# Nanobody substitutions against a U2A'/phosphoprotein 32 family A C-terminal domain-containing protein

The target is a U2A'/phosphoprotein 32 family A C-terminal domain-containing protein from Opisthokonta.

Target sequence: MLESLEGIEENPKLRVLDISNNKVSSLKGLGGLKELEEVWASYNLIADFGDVEKELKDKENLNTVYFEGNPLQLRGPALYRNKVRLALPQVKQIDATFVRV

Starting nanobody, numbered sequentially along the chain: QVQLQESGGGLVQAGGSLRLSCAAAGRTSSIGFMGWFRQAPGKEREFVGTMRLSDDFTYYADSVKGRFIISRDNAKNTVYLQMNSLKPEDTAVYYCAAYEPGRGGRPGRFYWGQGTQVTVSS

All structures and binding outcomes described here are computed predictions, not measurements.

## R52Q, G102T and F110I

Combining R52Q in CDR2 with G102T and F110I in CDR3 is predicted to impair binding severely. In the starting nanobody, R52 hydrogen bonds to the backbone of target N22 and Y43, the G102 backbone bonds to target E68, and F110 rests against target L74 and P77. The new design cannot be placed reliably on the target, so its contacts are unknown and no single substitution can be blamed. The starting design is kept.

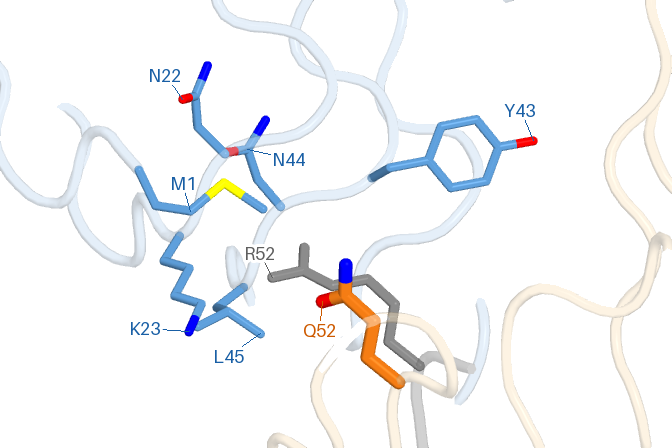
Binder R52Q near target N22, K23, Y43 and L45, with the old side chain in gray, the new one in orange and target residues in blue. Throughout, dashed lines are the polar contacts of just the one model drawn; the text follows the consensus of the predictions, so the two can differ.

## G108S

G108S, in CDR3, is predicted to impair binding. Glycine and serine both only graze target E68, while binder F57 loses its contact with target K23. These contacts offer little explanation, though the loop may need glycine's backbone freedom here. The substitution is dropped.

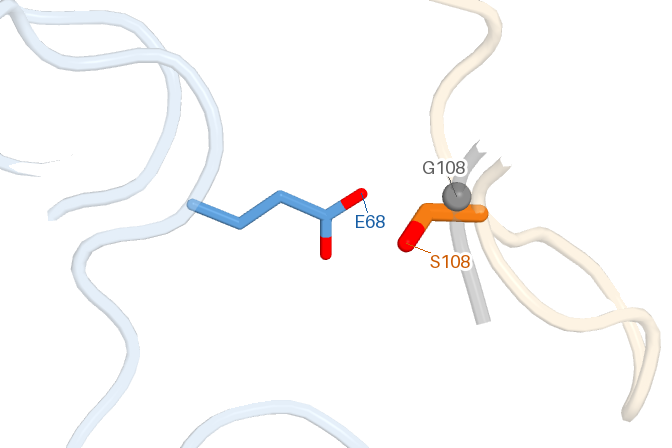
Binder G108S beside target E68.

## Y59W

With Y59W in CDR2, predicted binding is essentially unchanged. The tyrosine lies against target P71 and R75 and hydrogen bonds to R75. Tryptophan keeps P71 and exchanges R75 for target L45 and L74, so the added hydrophobic contact may offset what is lost. The starting design remains the best design so far.

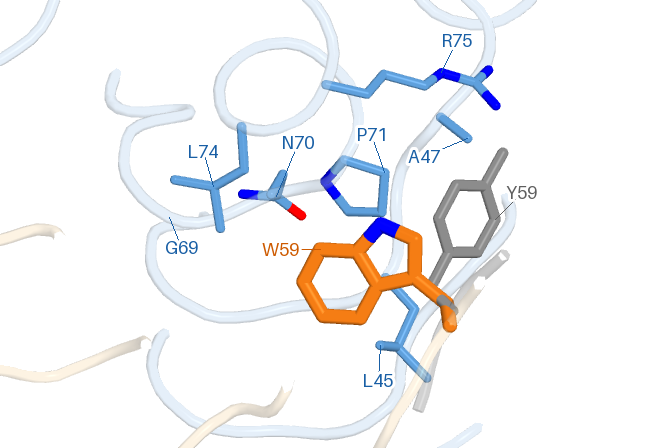
Binder Y59W among target L45, P71, L74 and R75.

## F57V

The CDR2 substitution F57V is predicted to improve binding greatly. Phenylalanine touches target K23 and L45, whereas valine touches only L45. A gain from less contact suggests that the ring fits poorly beside these target loops, and that a compact hydrophobic side chain is enough to meet the leucine. F57V is carried forward.

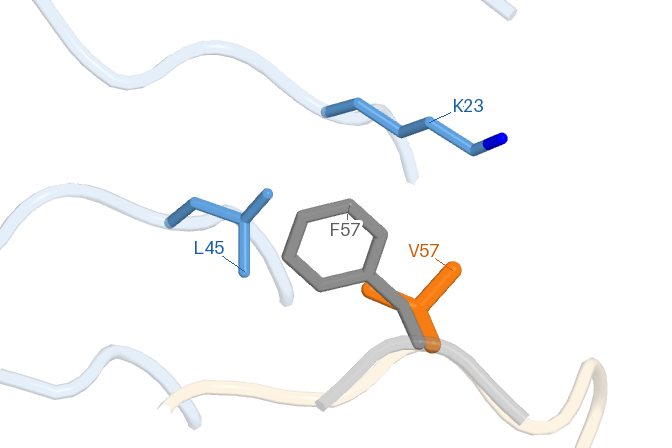
Binder F57V next to target K23 and L45.

## Y99L, G102S and G105L

Together, the CDR3 substitutions Y99L, G102S and G105L are predicted to impair binding relative to the F57V design. Binder Y99 hydrogen bonds to target E68 and Q73 and lies against both, as well as L74. Leucine has no hydroxyl and only skims this patch.

Binder S102 keeps the backbone bond to target E68 and adds a side-chain bond, while L105, like the glycine before it, hardly reaches target A96. Binder T50, Y59 and F110 gain contact with target L74, R75 and Q73, respectively. These gains apparently fall short of replacing the tyrosine, although the three effects cannot be separated here. None of the substitutions is kept.

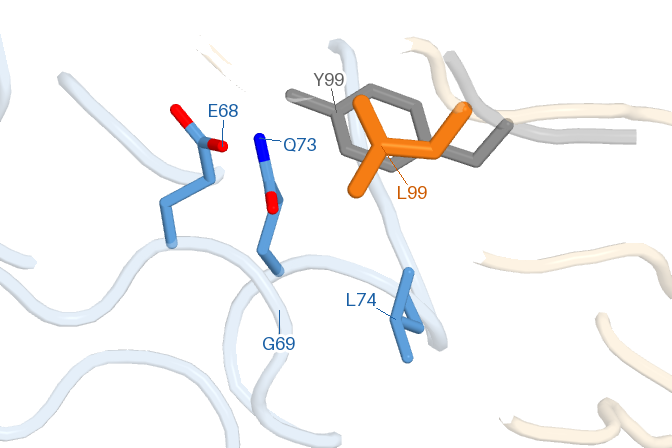
Binder Y99L facing target E68, G69, Q73 and L74.

## F33L, T50Y and F110W

A design with F33L in CDR1, T50Y in CDR2 and F110W in CDR3 is predicted to impair binding. Binder L33 retains target Y43 and L74 but loses the phenylalanine's contact with G69. Y50 presses against target L74, which threonine only brushed, and W110 meets L74 and P77 as phenylalanine did.

Elsewhere, binder F37 loses target R75 and binder Y99 loses L74. Two enlarged side chains around the same leucine may crowd out their neighbours, but neither is tested alone. The F57V design stands.

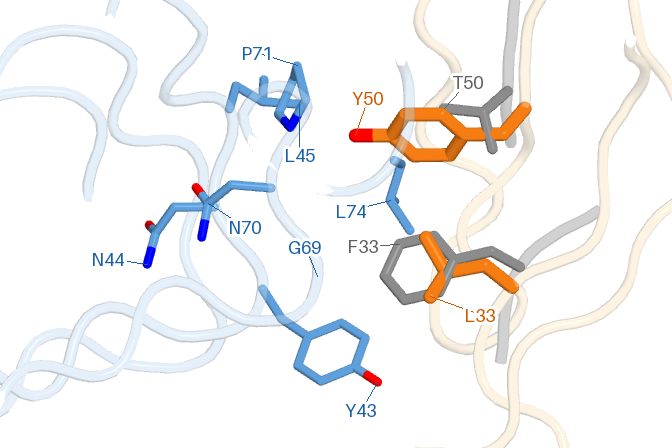
Binder F33L and T50Y near target Y43, G69 and L74.

## Y99L

On its own, Y99L is predicted to impair binding sharply. The hydrogen bonds to target E68 and Q73 disappear, and leucine makes only glancing contact with them and with G69 and L74. Binder T50, Y59 and P107 pick up target L74, R75 and T97, respectively, while binder F37 loses R75 and Y59 loses A47. In this setting, leucine seems to give up the polar bonds without settling into a hydrophobic contact of its own. The tyrosine stays.

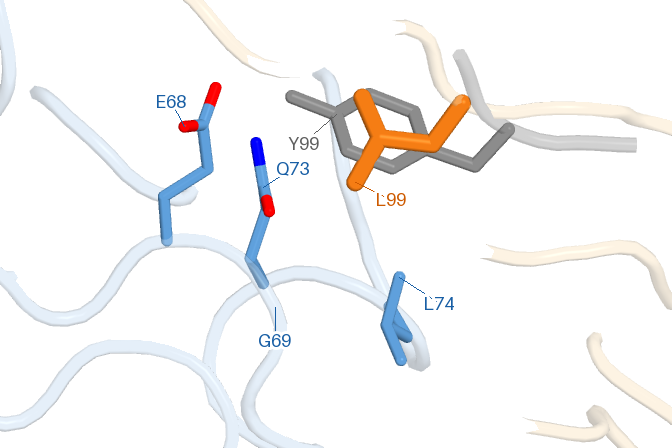
Binder Y99L with target E68, G69, Q73 and L74.

## V57Y

Restoring a ring with V57Y is predicted to impair binding. Tyrosine touches target L45 just as valine does, and nearby binder Y59 loses target A47. Both aromatic residues tried at position 57 fare worse than valine, which suggests that bulk here hinders the seating of CDR2. Valine is retained.

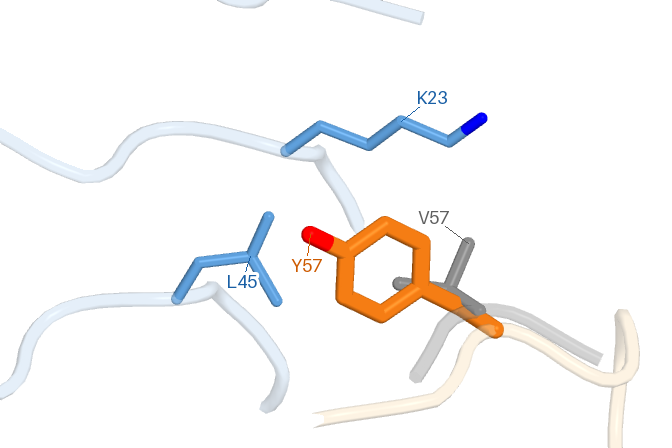
Binder V57Y next to target K23 and L45.

## F33N, Y99L and G104P

F33N, Y99L and G104P together are predicted to improve binding over the F57V design. Binder N33 gives up target Y43 and G69 and keeps L74. Binder L99 again lacks the tyrosine's hydrogen bonds, but now sits firmly against target L74. In CDR3, P104 lightly touches target A96, where glycine had no lasting contact. Binder T50, R52 and Y59 also gain contact with target L74, Y43 and R75, respectively.

Because Y99L alone is harmful in the predictions, its effect evidently depends on its companions. The smaller residue at 33 may let the leucine settle, and proline may steady the loop, but this design cannot separate those ideas. All three are carried forward with F57V.

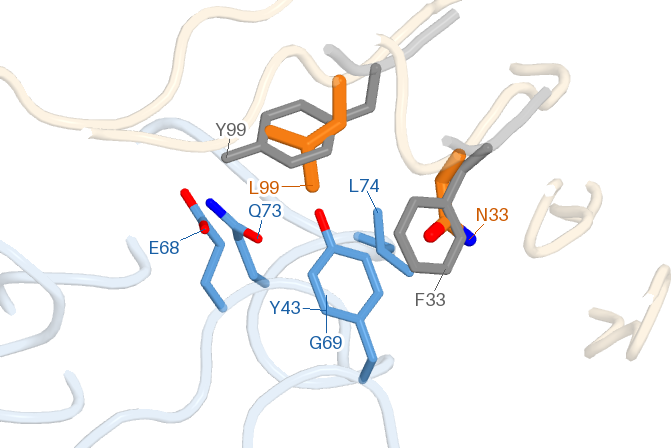
Binder Y99L and F33N near target Y43, E68, Q73 and L74.

## Y59S

Y59S is predicted to impair binding heavily. In the best design so far, the tyrosine lies across target A47, P71 and R75. Serine hydrogen bonds to R75 but covers none of that surface, and binder F37 and L99 lose target R75 and L74, respectively. Since tryptophan was tolerated earlier, this position appears to need a broad ring more than a hydrogen bond. Y59 is kept.

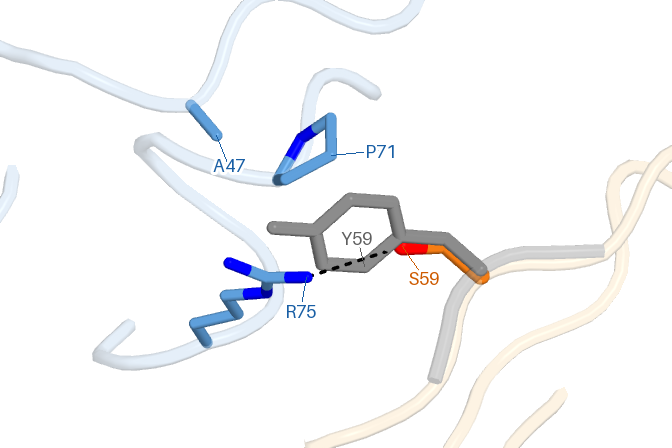
Binder Y59S facing target A47, P71 and R75.

## G105S

G105S is predicted to improve binding. The glycine grazes target A96, and the serine has no persistent target contact at all. Its neighbours do change: binder R103 and R106 gain backbone hydrogen bonds to target T97, and binder Y59 trades target A47 for L45. Serine probably acts indirectly, favoring a CDR3 shape that presents its backbone to T97. This becomes the best design so far.

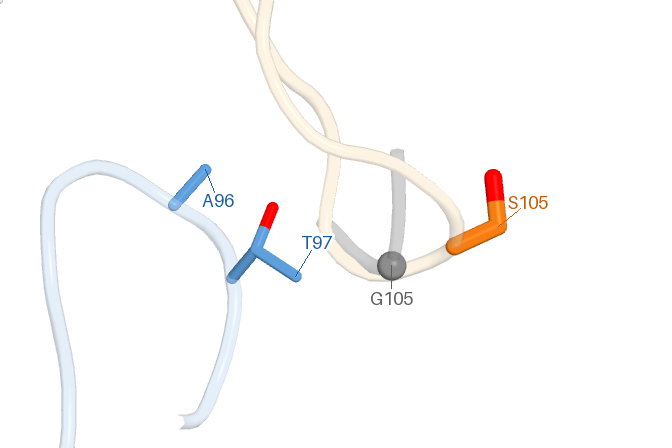
Binder G105S near target A96 and T97.

## R106N

A large predicted loss of binding follows R106N. The arginine's backbone bonds to target T97, whereas asparagine makes no lasting contact. Binder R103 also loses its bond to T97, and P107 leaves target R81. Binder Y59 returns from target L45 to A47, and P101 gains target Y43. Asparagine has the same backbone groups as arginine, so the likely cause is a change in the shape or placement of the loop. R106 stays.

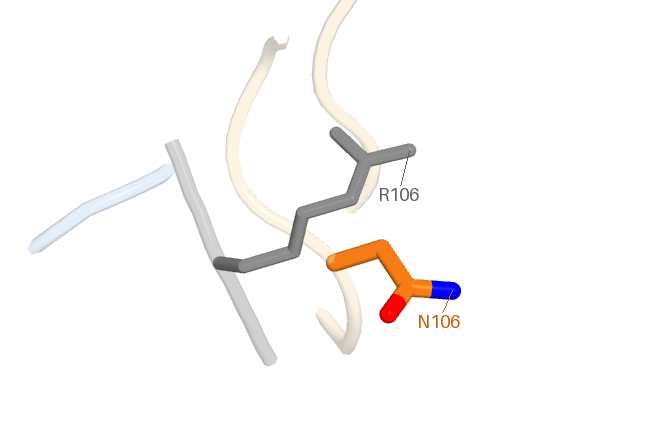
Binder R106N, with the old binder laid onto the new pose and no target residue close enough to draw.

## R52F

R52F is predicted to impair binding substantially. The arginine lies against target Y43 and hydrogen bonds to the backbone of N22 and Y43. Phenylalanine contacts target Y43 and L45, but its side chain cannot donate those bonds.

Binder D55 gains a salt bridge to target K23, and binder V57 and P101 gain K23 and Y43, respectively. Against this, binder Y59 loses target L45, L99 loses Q73, and R103 loses its bond to T97. The arginine's bonds seem to position the binder in a way that the new contacts cannot, and R52 is retained.

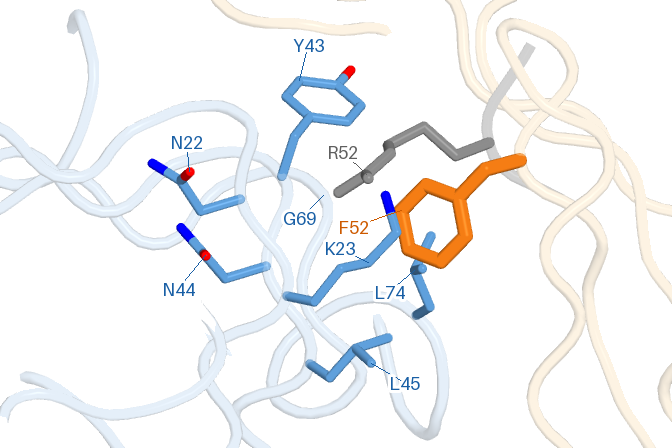
Binder R52F among target N22, K23, Y43 and L45.

## T50N

Though modest in size, the change T50N is predicted to impair binding severely. Threonine rests against target L74 in the best design so far, and the asparagine design yields no dependable complex to inspect. Putting a polar amide in place of a branched, methyl-bearing side chain may suit the leucine poorly, but this is only an inference. Threonine stays.

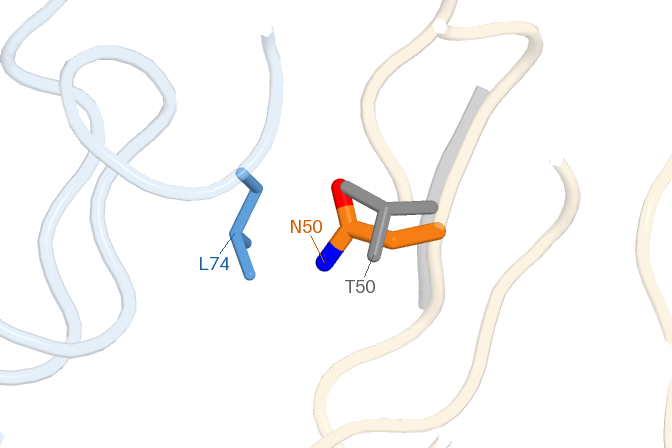
Binder T50N beside target L74.

## N33H, G102L and R106I

The combination of N33H, G102L and R106I is predicted to impair binding greatly. Binder H33 adds target Y43 and G69 to the asparagine's contact with L74. L102 keeps the backbone bond to target E68 and lies against Y66, E68 and D95, placing a hydrophobic group beside acidic residues. I106 loses the bond to target T97 and only brushes A96.

The nanobody also moves on the target, with binder L99 losing target Q73 and L74 and binder Y59 losing L45. The new contacts seem to come at the expense of the central ones, though no single substitution can be held responsible. All three are discarded.

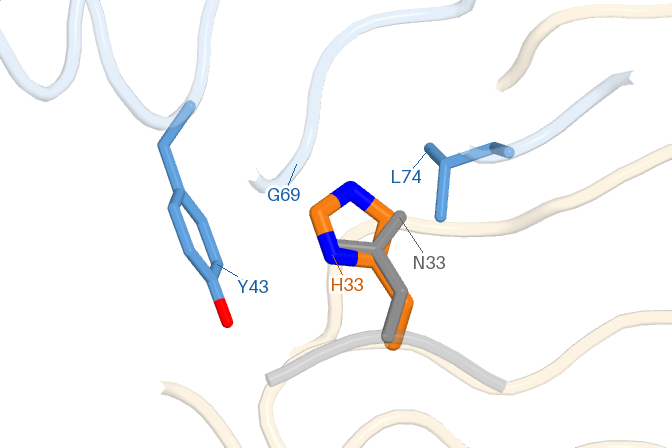
Binder N33H near target Y43, G69 and L74.

## P104G

Reverting to glycine with P104G is predicted to impair binding. Proline only skims target A96 and T97, and glycine skims A96 alone. The larger changes lie elsewhere: binder R103 loses its bond to target T97, L99 loses target Q73, and Y59 slips from target L45 to A47, while P101 gains target Y43. This isolates a contribution from the proline, probably through stiffening CDR3, and P104 is kept.

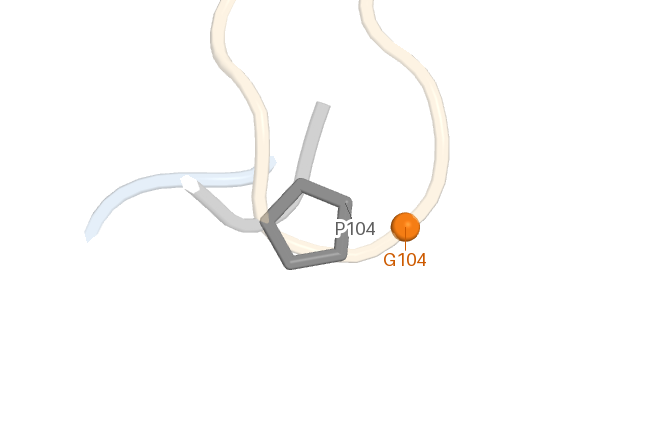
Binder P104G, with the old binder laid onto the new pose and no target residue near enough to show.

## The final design

The best design overall carries F33N, F57V, Y99L, G104P and G105S. It is predicted to bind far better than the starting nanobody, and its interface is modelled with confidence.

Final sequence: QVQLQESGGGLVQAGGSLRLSCAAAGRTSSIGNMGWFRQAPGKEREFVGTMRLSDDVTYYADSVKGRFIISRDNAKNTVYLQMNSLKPEDTAVYYCAALEPGRPSRPGRFYWGQGTQVTVSS

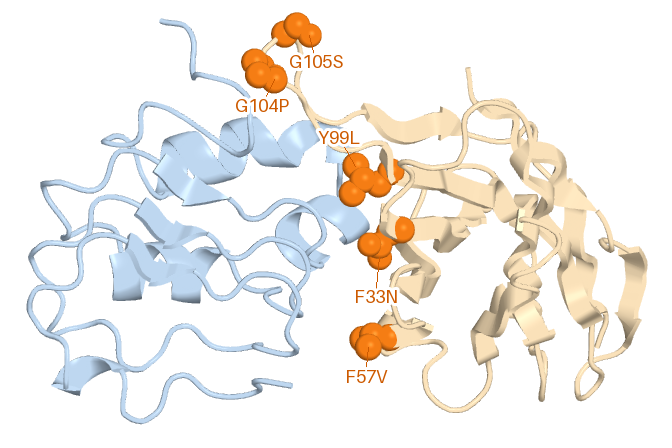
The whole final complex, with the target in pale blue, the binder in pale orange and the side chains that differ from the start as orange spheres.

## What this target wants from a binder

The predictions favor a close, largely hydrophobic fit around target L74 and the helical residues near it. Binder N33, F47, T50, L99 and F110 surround the leucine, while F110 and the framework residues F37 and F47 extend the cover to target Q73, R75 and P77. Threonine is preferred to asparagine at 50, and the design that enlarges both 50 and 110 fares worse. Leucine at 99 succeeds only in the company of N33 and P104; without them, tyrosine and its hydrogen bonds are favored.

In CDR2, the predictions favor arginine at 52 to bond to the backbone of target N22 and Y43, compact valine at 57, and an aromatic ring at 59 over target P71. Rings at 52 or 57 and a small polar residue at 59 are best avoided.

In CDR3, they favor a loop that offers its backbone to the target, with G102 bonding to target E68, R103 and R106 bonding to T97, and P107 resting against R81 and T97. P104 and S105 appear to support that shape while hardly touching the target, and R106 and G108 are best left in place. Extra contacts bring no predicted benefit in the designs where they come with a weaker hold on target L74 or T97.